The starting design is a nanobody modelled against a glutaredoxin domain-containing protein from Streptosporangiaceae. It sits across a short target strand and the neighboring loops and helices, using framework residues as well as all three CDR loops.

Target sequence: MSAISSVLSTTAISFLAAYTLWLVLTNLPRRGYASSFKDADHGGVVLYWRPGCRFCMRLRLRLRFTRLSYHEINIWKDQEAARFVRSVADGNETVPTVTVAGRAMVNPSLQQLIDAVKVSAPQLLPAEDGRKKPSQP

Starting nanobody: QVQLQESGGGLVQAGGSLRLSCAGSGRISDFHQVAWFRQAPGKEREFVSSIYLKAGITVYRDSVKGRFTIARDNAANAVYLQMNSLKPEDTAVYYCAAYRSGSPKDYWGQGTQVTVSS

This is the structural model for those sequences.
Amino acid sequence: MSAISSVLSTTAISFLAAYTLWLVLTNLPRRGYASSFKDADHGGVVLYWRPGCRFCMRLRLRLRFTRLSYHEINIWKDQEAARFVRSVADGNETVPTVTVAGRAMVNPSLQQLIDAVKVSAPQLLPAEDGRKKPSQP
Amino acid sequence: QVQLQESGGGLVQAGGSLRLSCAGSGRISDFHQVAWFRQAPGKEREFVSSIYLKAGITVYRDSVKGRFTIARDNAANAVYLQMNSLKPEDTAVYYCAAYRSGSPKDYWGQGTQVTVSS
């Protein structure tokens, strides 16, 4: 009985430490560029988000483990962006909403986002030419 | 089921114009958006323009803003791409693609060649 309680305490401390580390890592400089709807590169990846959106934070965290450059638009600060999100989310301001080369996805998984990039904006994926399998001259 | 077909490609001198059309076997208005992409030999496919049919919102890649116009042609059940002031770097196979709201499935045409000679 005490060994089970000790394991649960250790597990809880480990999850807190991992969560804290991820928070630190997600605050490091990243590839998301704050933009407006007018200034964003709509041929690439545009993430529409708002303050207080937990799903937005989760997606942004996962994006930090990719080398993908993208634009972020806070829909609370950009009326045109909010209007756009309503037009693709059946009248709702559902976030996160992502466009990849103009293809809109409401609350996509990272997998769905990366798959769309591979099809529609492959130039945004990390350059693989100099990073292919090690090869000798 | 729904198939997209591009038309209107061809050879044109620099500074000239072409109009590409994207039509489907079904109603194009059933999609939430239609987009144009292009791919030059040896290059990755790149976005050109998109129209969100419900709201009429259009977006363009920076290099074609002011030269290209995407619009819906209700009479022809199609979306067109008017390309003006064409440059040799616009030479590519142009594809249209269509998407439905809330669906991961996409629909692509076979492509139409655009060649801009200097």

Numbering runs sequentially along each chain, not by an antibody scheme. All structures and outcomes here are computed rather than measured, with each change judged by how a predictive model rates the interface.

The binder's CDR3 gathers around target R103, while CDR1 and CDR2 hydrogen-bond to the nearby backbone. CDR2 also covers target F84 and V88 on a helix. In the framework, binder F47 lies against target H42, G43 and A101, binder F37 against target A101 and S120, and binder E44 against target P122. Each trial makes one or more swaps in the baseline, the best design so far.

The first trial is Q33T, in CDR1, where the glutamine hydrogen-bonds to the backbone of target G102 and A104. Predicted binding is weaker, and the model cannot place the variant reliably. Threonine is polar too, but probably too short to reach the same backbone groups.

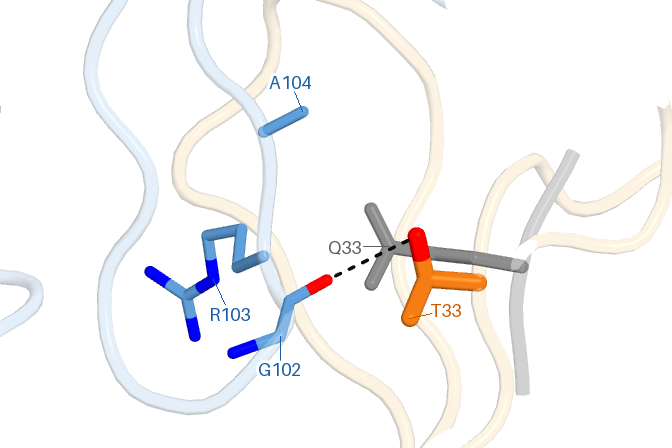
Q33T beside target G102, R103 and A104, with the old side chain gray, the new one orange and target residues blue. Throughout, dashed lines are the polar contacts of just the one model drawn; the description keeps to bonds found in a majority of the models.

Next comes S50A+V59F+K105G. In CDR2, S50 grazes target G102 and V59 rests against target H42; in CDR3, K105 just brushes target R103. The combination scores below the baseline and has no dependable docking. Phenylalanine could crowd the histidine, or glycine could loosen CDR3, but these effects cannot be separated.

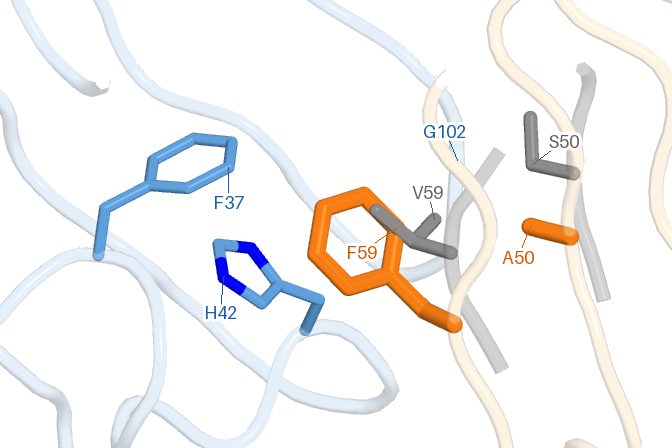
V59F and S50A, with target F37, H42 and G102.

Y52N+S103G changes a CDR2 tyrosine that covers target F84, V88 and G102 and hydrogen-bonds to the G102 backbone, along with a CDR3 serine at the fringe of target R103. The calculation disfavors the pair and leaves its position uncertain. A polar amide may suit that hydrophobic patch poorly, though added loop flexibility from glycine is also plausible.

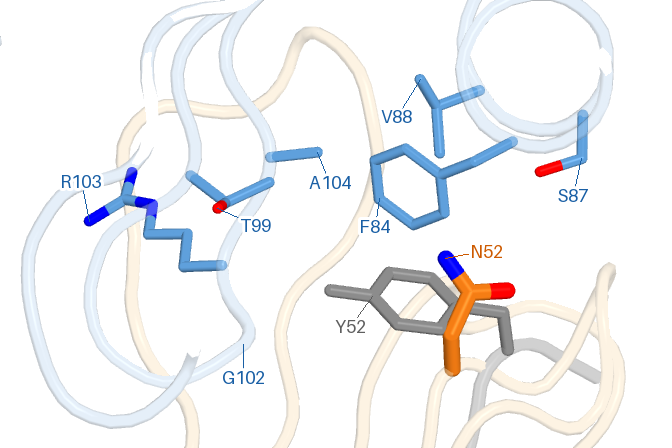
Y52N near target F84, S87, V88 and G102.

P104A replaces a CDR3 proline whose backbone hydrogen-bonds to target R103. Predicted binding is essentially unchanged, and the baseline stays. Alanine keeps the bond, which suggests that this main-chain contact does not need the proline ring.

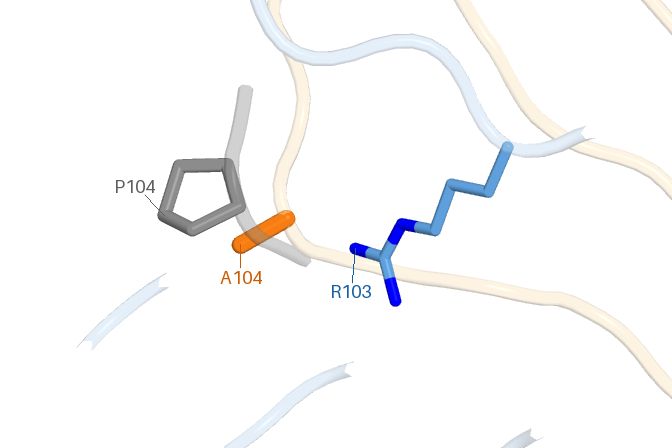
P104A next to target R103.

D106M alters the CDR3 aspartate that forms a salt bridge with target R103. The swap is predicted to weaken binding greatly, and no reliable arrangement emerges. Neutral methionine cannot pair with the arginine's charge, so this design probably loses an anchor and gains nothing in exchange.

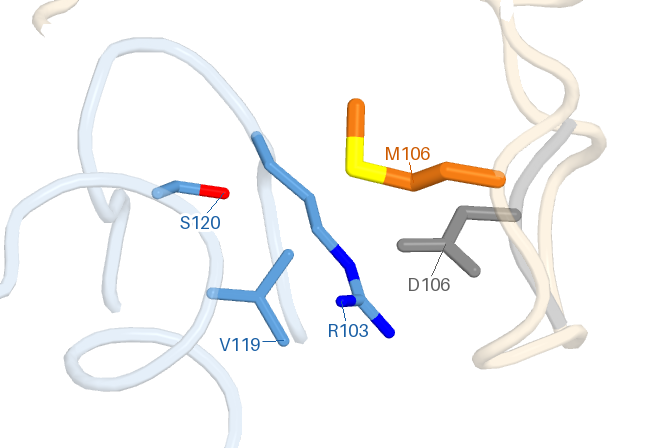
D106M with target R103, V119 and S120.

In I57F+Y99V, the CDR2 isoleucine starts out against target F84 and the CDR3 tyrosine against target R103. The variant scores far below the baseline, with its placement unresolved. Valine offers the arginine much less surface, while phenylalanine needs more room at the helix. Either could be responsible.

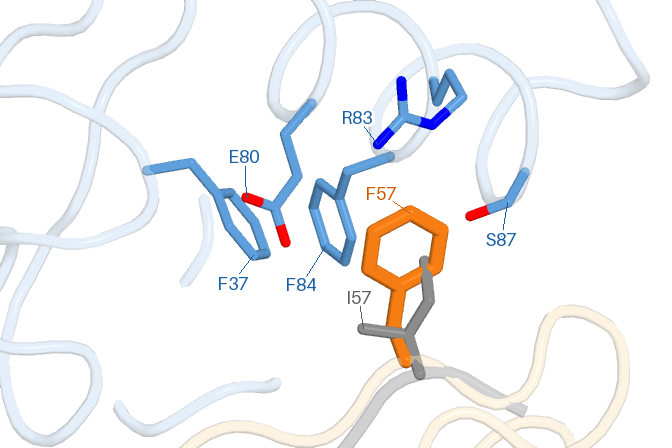
I57F among target F37, E80, R83, F84 and S87.

Y99E puts an acid in place of that same tyrosine lying along target R103. Predicted binding is weaker, and the complex is poorly defined. An opposite charge looks attractive on paper, but it apparently does not make up for the broad contact surface of the ring.

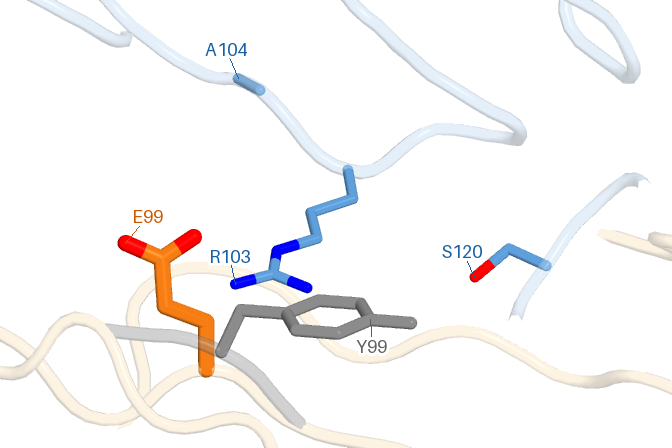
Y99E laid onto the earlier design's pose, with target R103, A104 and S120.

S103T adds a methyl group to the CDR3 serine that only skims target R103. The calculation disfavors it and finds no trustworthy placement. So slight a contact does not explain the result, although a branched side chain might disturb the loop's shape.

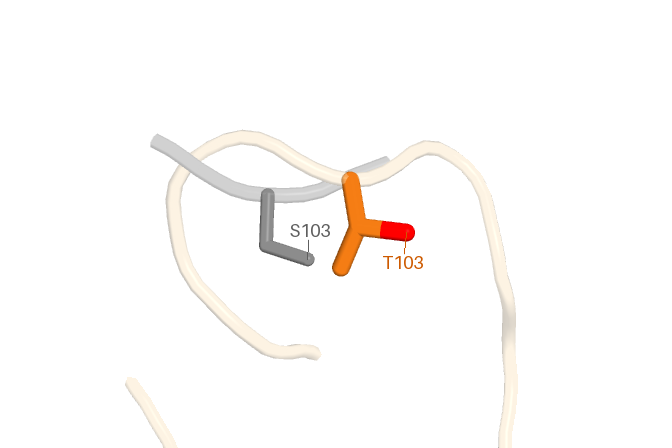
S103T, with no target residue close enough to be drawn.

Y52A removes the ring that covers target F84, V88 and G102, together with its hydrogen bond to the G102 backbone. Predicted binding is stronger, and this becomes the baseline. Alanine retains contact with F84 only, and binder F37 leaves target S120. However, binder H32 and Q33 now reach target V88, and H32 hydrogen-bonds to target D90. The smaller residue seems to let CDR1 settle closer to the helix, so a swap can act through its neighbors.

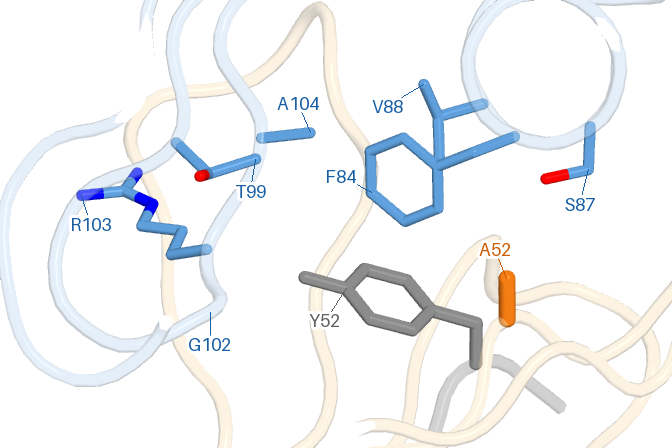
Y52A near target F84, S87, V88 and G102.

K105V exchanges the CDR3 lysine at the edge of target R103 for a short hydrophobic residue. It scores above the baseline and is carried forward with Y52A. Valine's own contact is just as marginal, but the backbone of binder A55 gains a hydrogen bond to target S87. Removing a positive charge near the arginine may help, or valine may steady the loop.

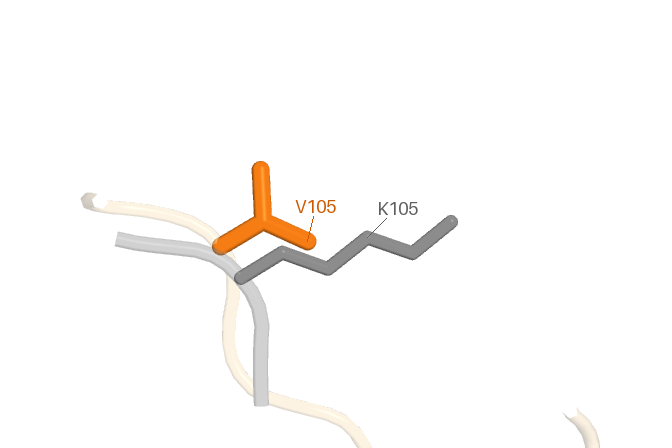
K105V, with no target residue near enough to appear.

Y99V+P104I+V105L reworks CDR3 around target R103, which Y99 lies against and the other two now touch only lightly. Predicted binding is much weaker, and the model settles on no clear complex. Y99V has appeared in two strongly disfavored combinations, which makes it a suspect, but it is never tested alone.

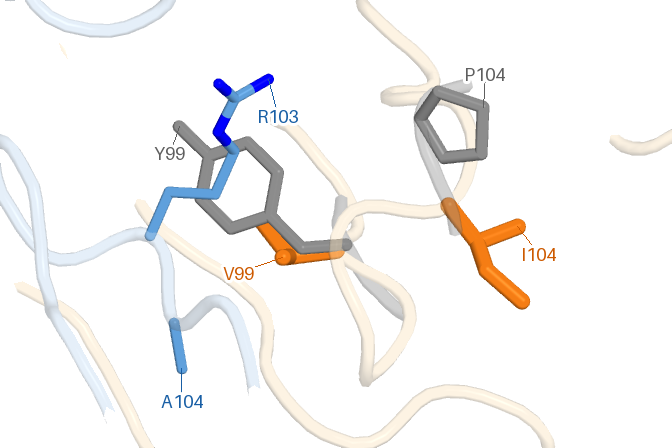
Y99V and P104I beside target R103 and A104.

Y99R substitutes arginine for the tyrosine resting on target R103. The variant falls far below the baseline in the calculation and cannot be positioned with confidence. In this setting, repulsion between the two arginines may outweigh any contact they could make.

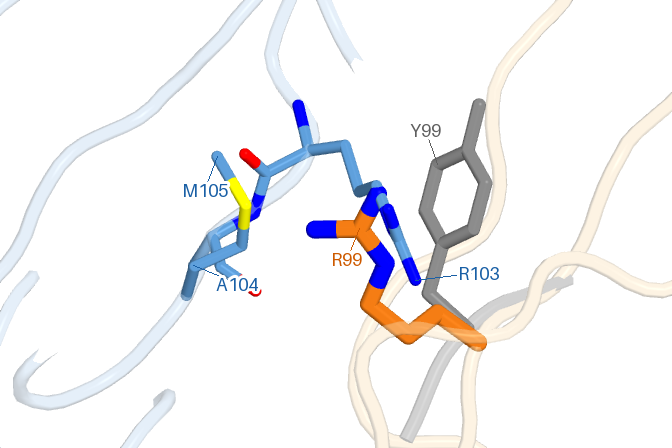
Y99R laid onto the earlier design's pose, with target R103, A104 and M105.

S101M replaces a CDR3 serine that, in the current baseline, hydrogen-bonds to the backbone of target V88. The swap is strongly disfavored by the calculation. Methionine does contact target V88 and V106, but the serine's bond disappears, as do the backbone hydrogen bonds from binder A55 to target S87 and from binder S103 to target R103. Its bulk probably displaces the loops enough to cost more than the hydrophobic contact returns.

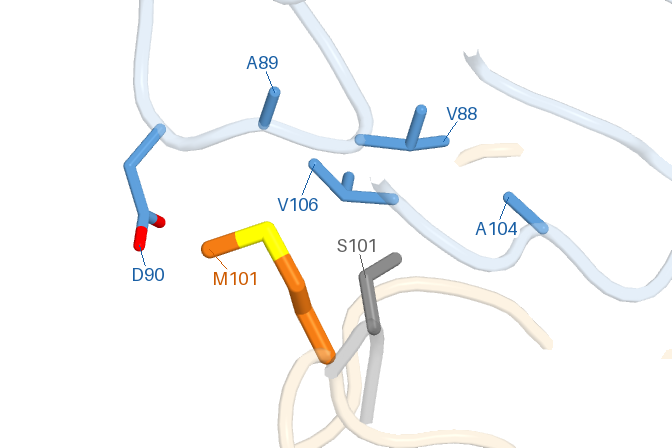
S101M with target V88, A89, D90, A104 and V106.

A52Y+Y99R+G102N changes the alanine touching target F84, the tyrosine on target R103, and a CDR3 glycine with no consistent target contact. Together they are predicted to strengthen binding, and all three join K105V in the baseline.

The nanobody shifts on the target. Y52 again covers target F84 and V88 and bonds to the target G102 backbone, R99 lies against target R103 despite their like charges, and binder N102 still has no regular partner. Binder H32 loses its bond to target D90, and Q33 gives up target V88 and A104. The framework compensates: F47 reaches target G102, Y60 makes a backbone-to-backbone hydrogen bond with target H42, and the D62 backbone bonds to target D41.

Arginines can stack their flat ends together, and the new orientation may permit this. Since Y99R alone was strongly disfavored, its effect appears to depend on one or both accompanying swaps.

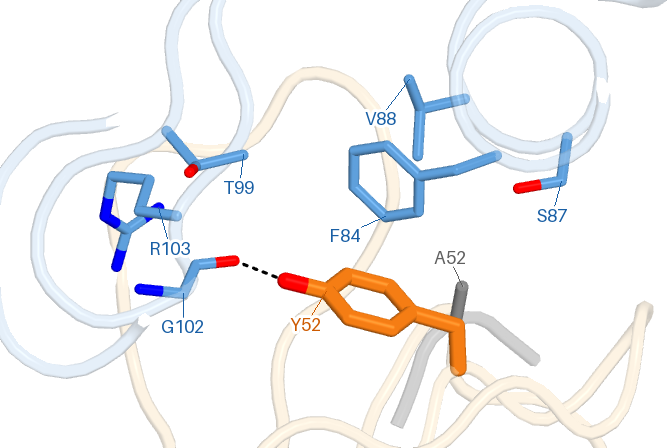
A52Y near target F84, S87, V88 and G102.

R99F tries a neutral ring in place of the binder arginine lying against target R103. Predicted binding is far weaker, with no convincing docking. Relieving the like-charge contact is evidently not enough, and the shifted arrangement may rely on arginine's reach and shape.

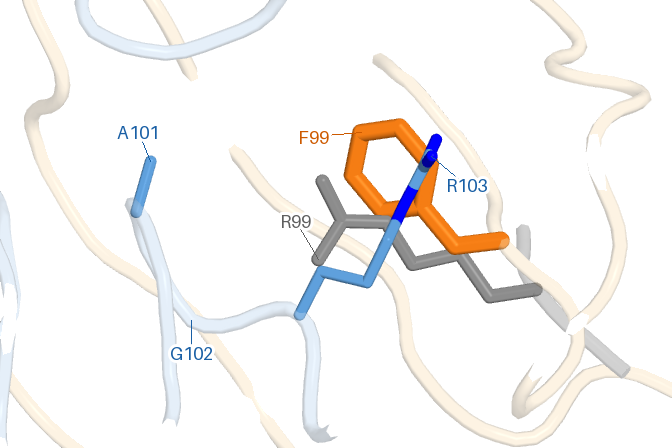
R99F with target A101, G102 and R103.

R99K keeps the positive charge at the same contact with target R103. It scores far below the baseline. Lysine only grazes target R103 and A104, plausibly because it retains the repulsion without offering a flat group to stack.

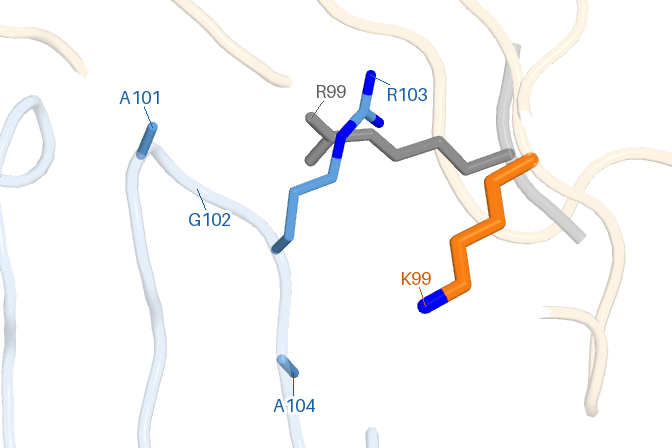
R99K with target A101, G102, R103 and A104.

R99Y returns the original tyrosine to the site where arginine meets target R103. The calculation strongly disfavors this reversion. Tyrosine still lies on R103, and binder F37 regains target S120, but binder I57 loses target F37 and R83, and binder Y60 loses its backbone bond to target H42. In this background, R99 therefore seems to support contacts well away from its own site.

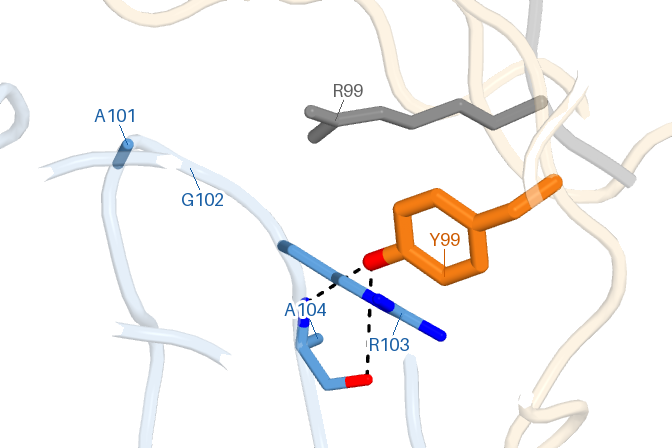
R99Y with target A101, G102, R103 and A104.

Y52W+D106K changes the tyrosine that covers target F84 and V88 and bonds to the target G102 backbone, plus the aspartate salt-bridged to target R103. Predicted binding is stronger, and both swaps are kept. Tryptophan spreads over target F84, V88 and G102 without the hydrogen bond, while lysine merely brushes target S120. Binder N102 gains a hydrogen bond to the target V88 backbone, and binder H32 leaves that residue.

The larger ring may fill the hydrophobic patch more fully, though neither swap is isolated. The salt bridge that seemed important when D106M was tried is dispensable in this combination.

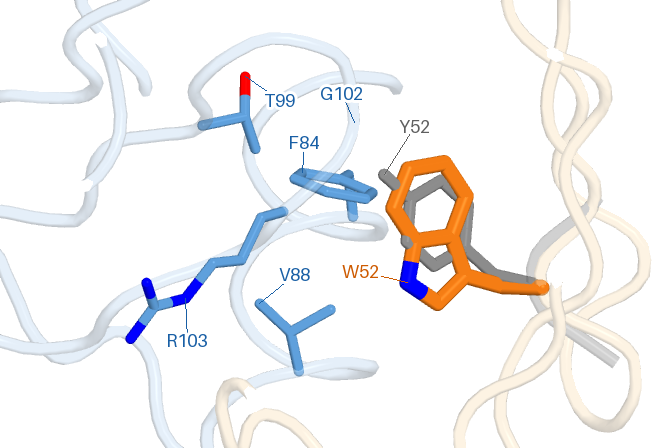
Y52W with target F84, V88, T99, G102 and R103.

This design is the overall best, differing from the start by Y52W+Y99R+G102N+K105V+D106K. Its predicted binding is far stronger than the starting design's, and its interface is modelled with confidence.

Final nanobody: QVQLQESGGGLVQAGGSLRLSCAGSGRISDFHQVAWFRQAPGKEREFVSSIWLKAGITVYRDSVKGRFTIARDNAANAVYLQMNSLKPEDTAVYYCAARRSNSPVKYWGQGTQVTVSS

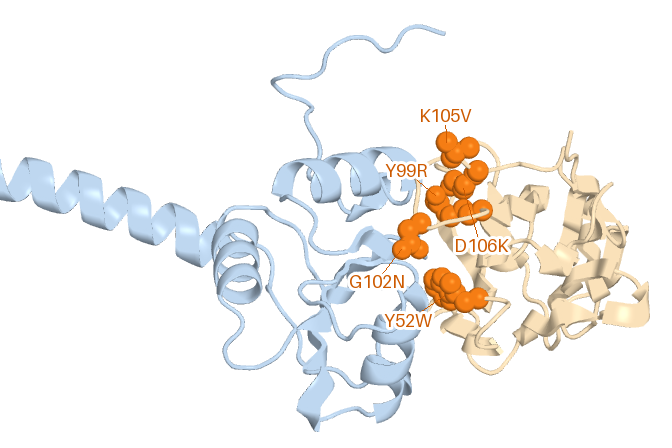
The whole final complex, with the target pale blue, the binder pale orange and side chains that differ from the start as orange spheres.

The predictions favor a binder that joins hydrophobic coverage to hydrogen bonds with the target's backbone. In the best design, aromatic W52 covers target F84 and V88, while aliphatic I57 and V59 between them meet target F37, H42, R83 and F84. Alanine at 52 is also favored in an earlier arrangement, so bulk there depends on context. Polar Q33 and N102 reach the backbone of target G102 and V88, respectively.

The framework supplies much of the rest. Aromatic F47 lies across target H42, G43, A101 and G102, Y60 and D62 bond through their backbones to target H42 and D41, and K65 reaches the backbone of target K38, D39 and A40. These positions are never swapped, so their preferences remain untested.

Against target R103, the calculation favors a long, flat-ended side chain at binder position 99: tyrosine in the early arrangement, arginine specifically in the shifted one. It prefers valine to lysine at 105 and accepts lysine at 106 alongside W52. In the backgrounds tried, it argues against shortening Q33, enlarging S101 or S103, placing methionine at 106, and choosing residue 99 by charge alone.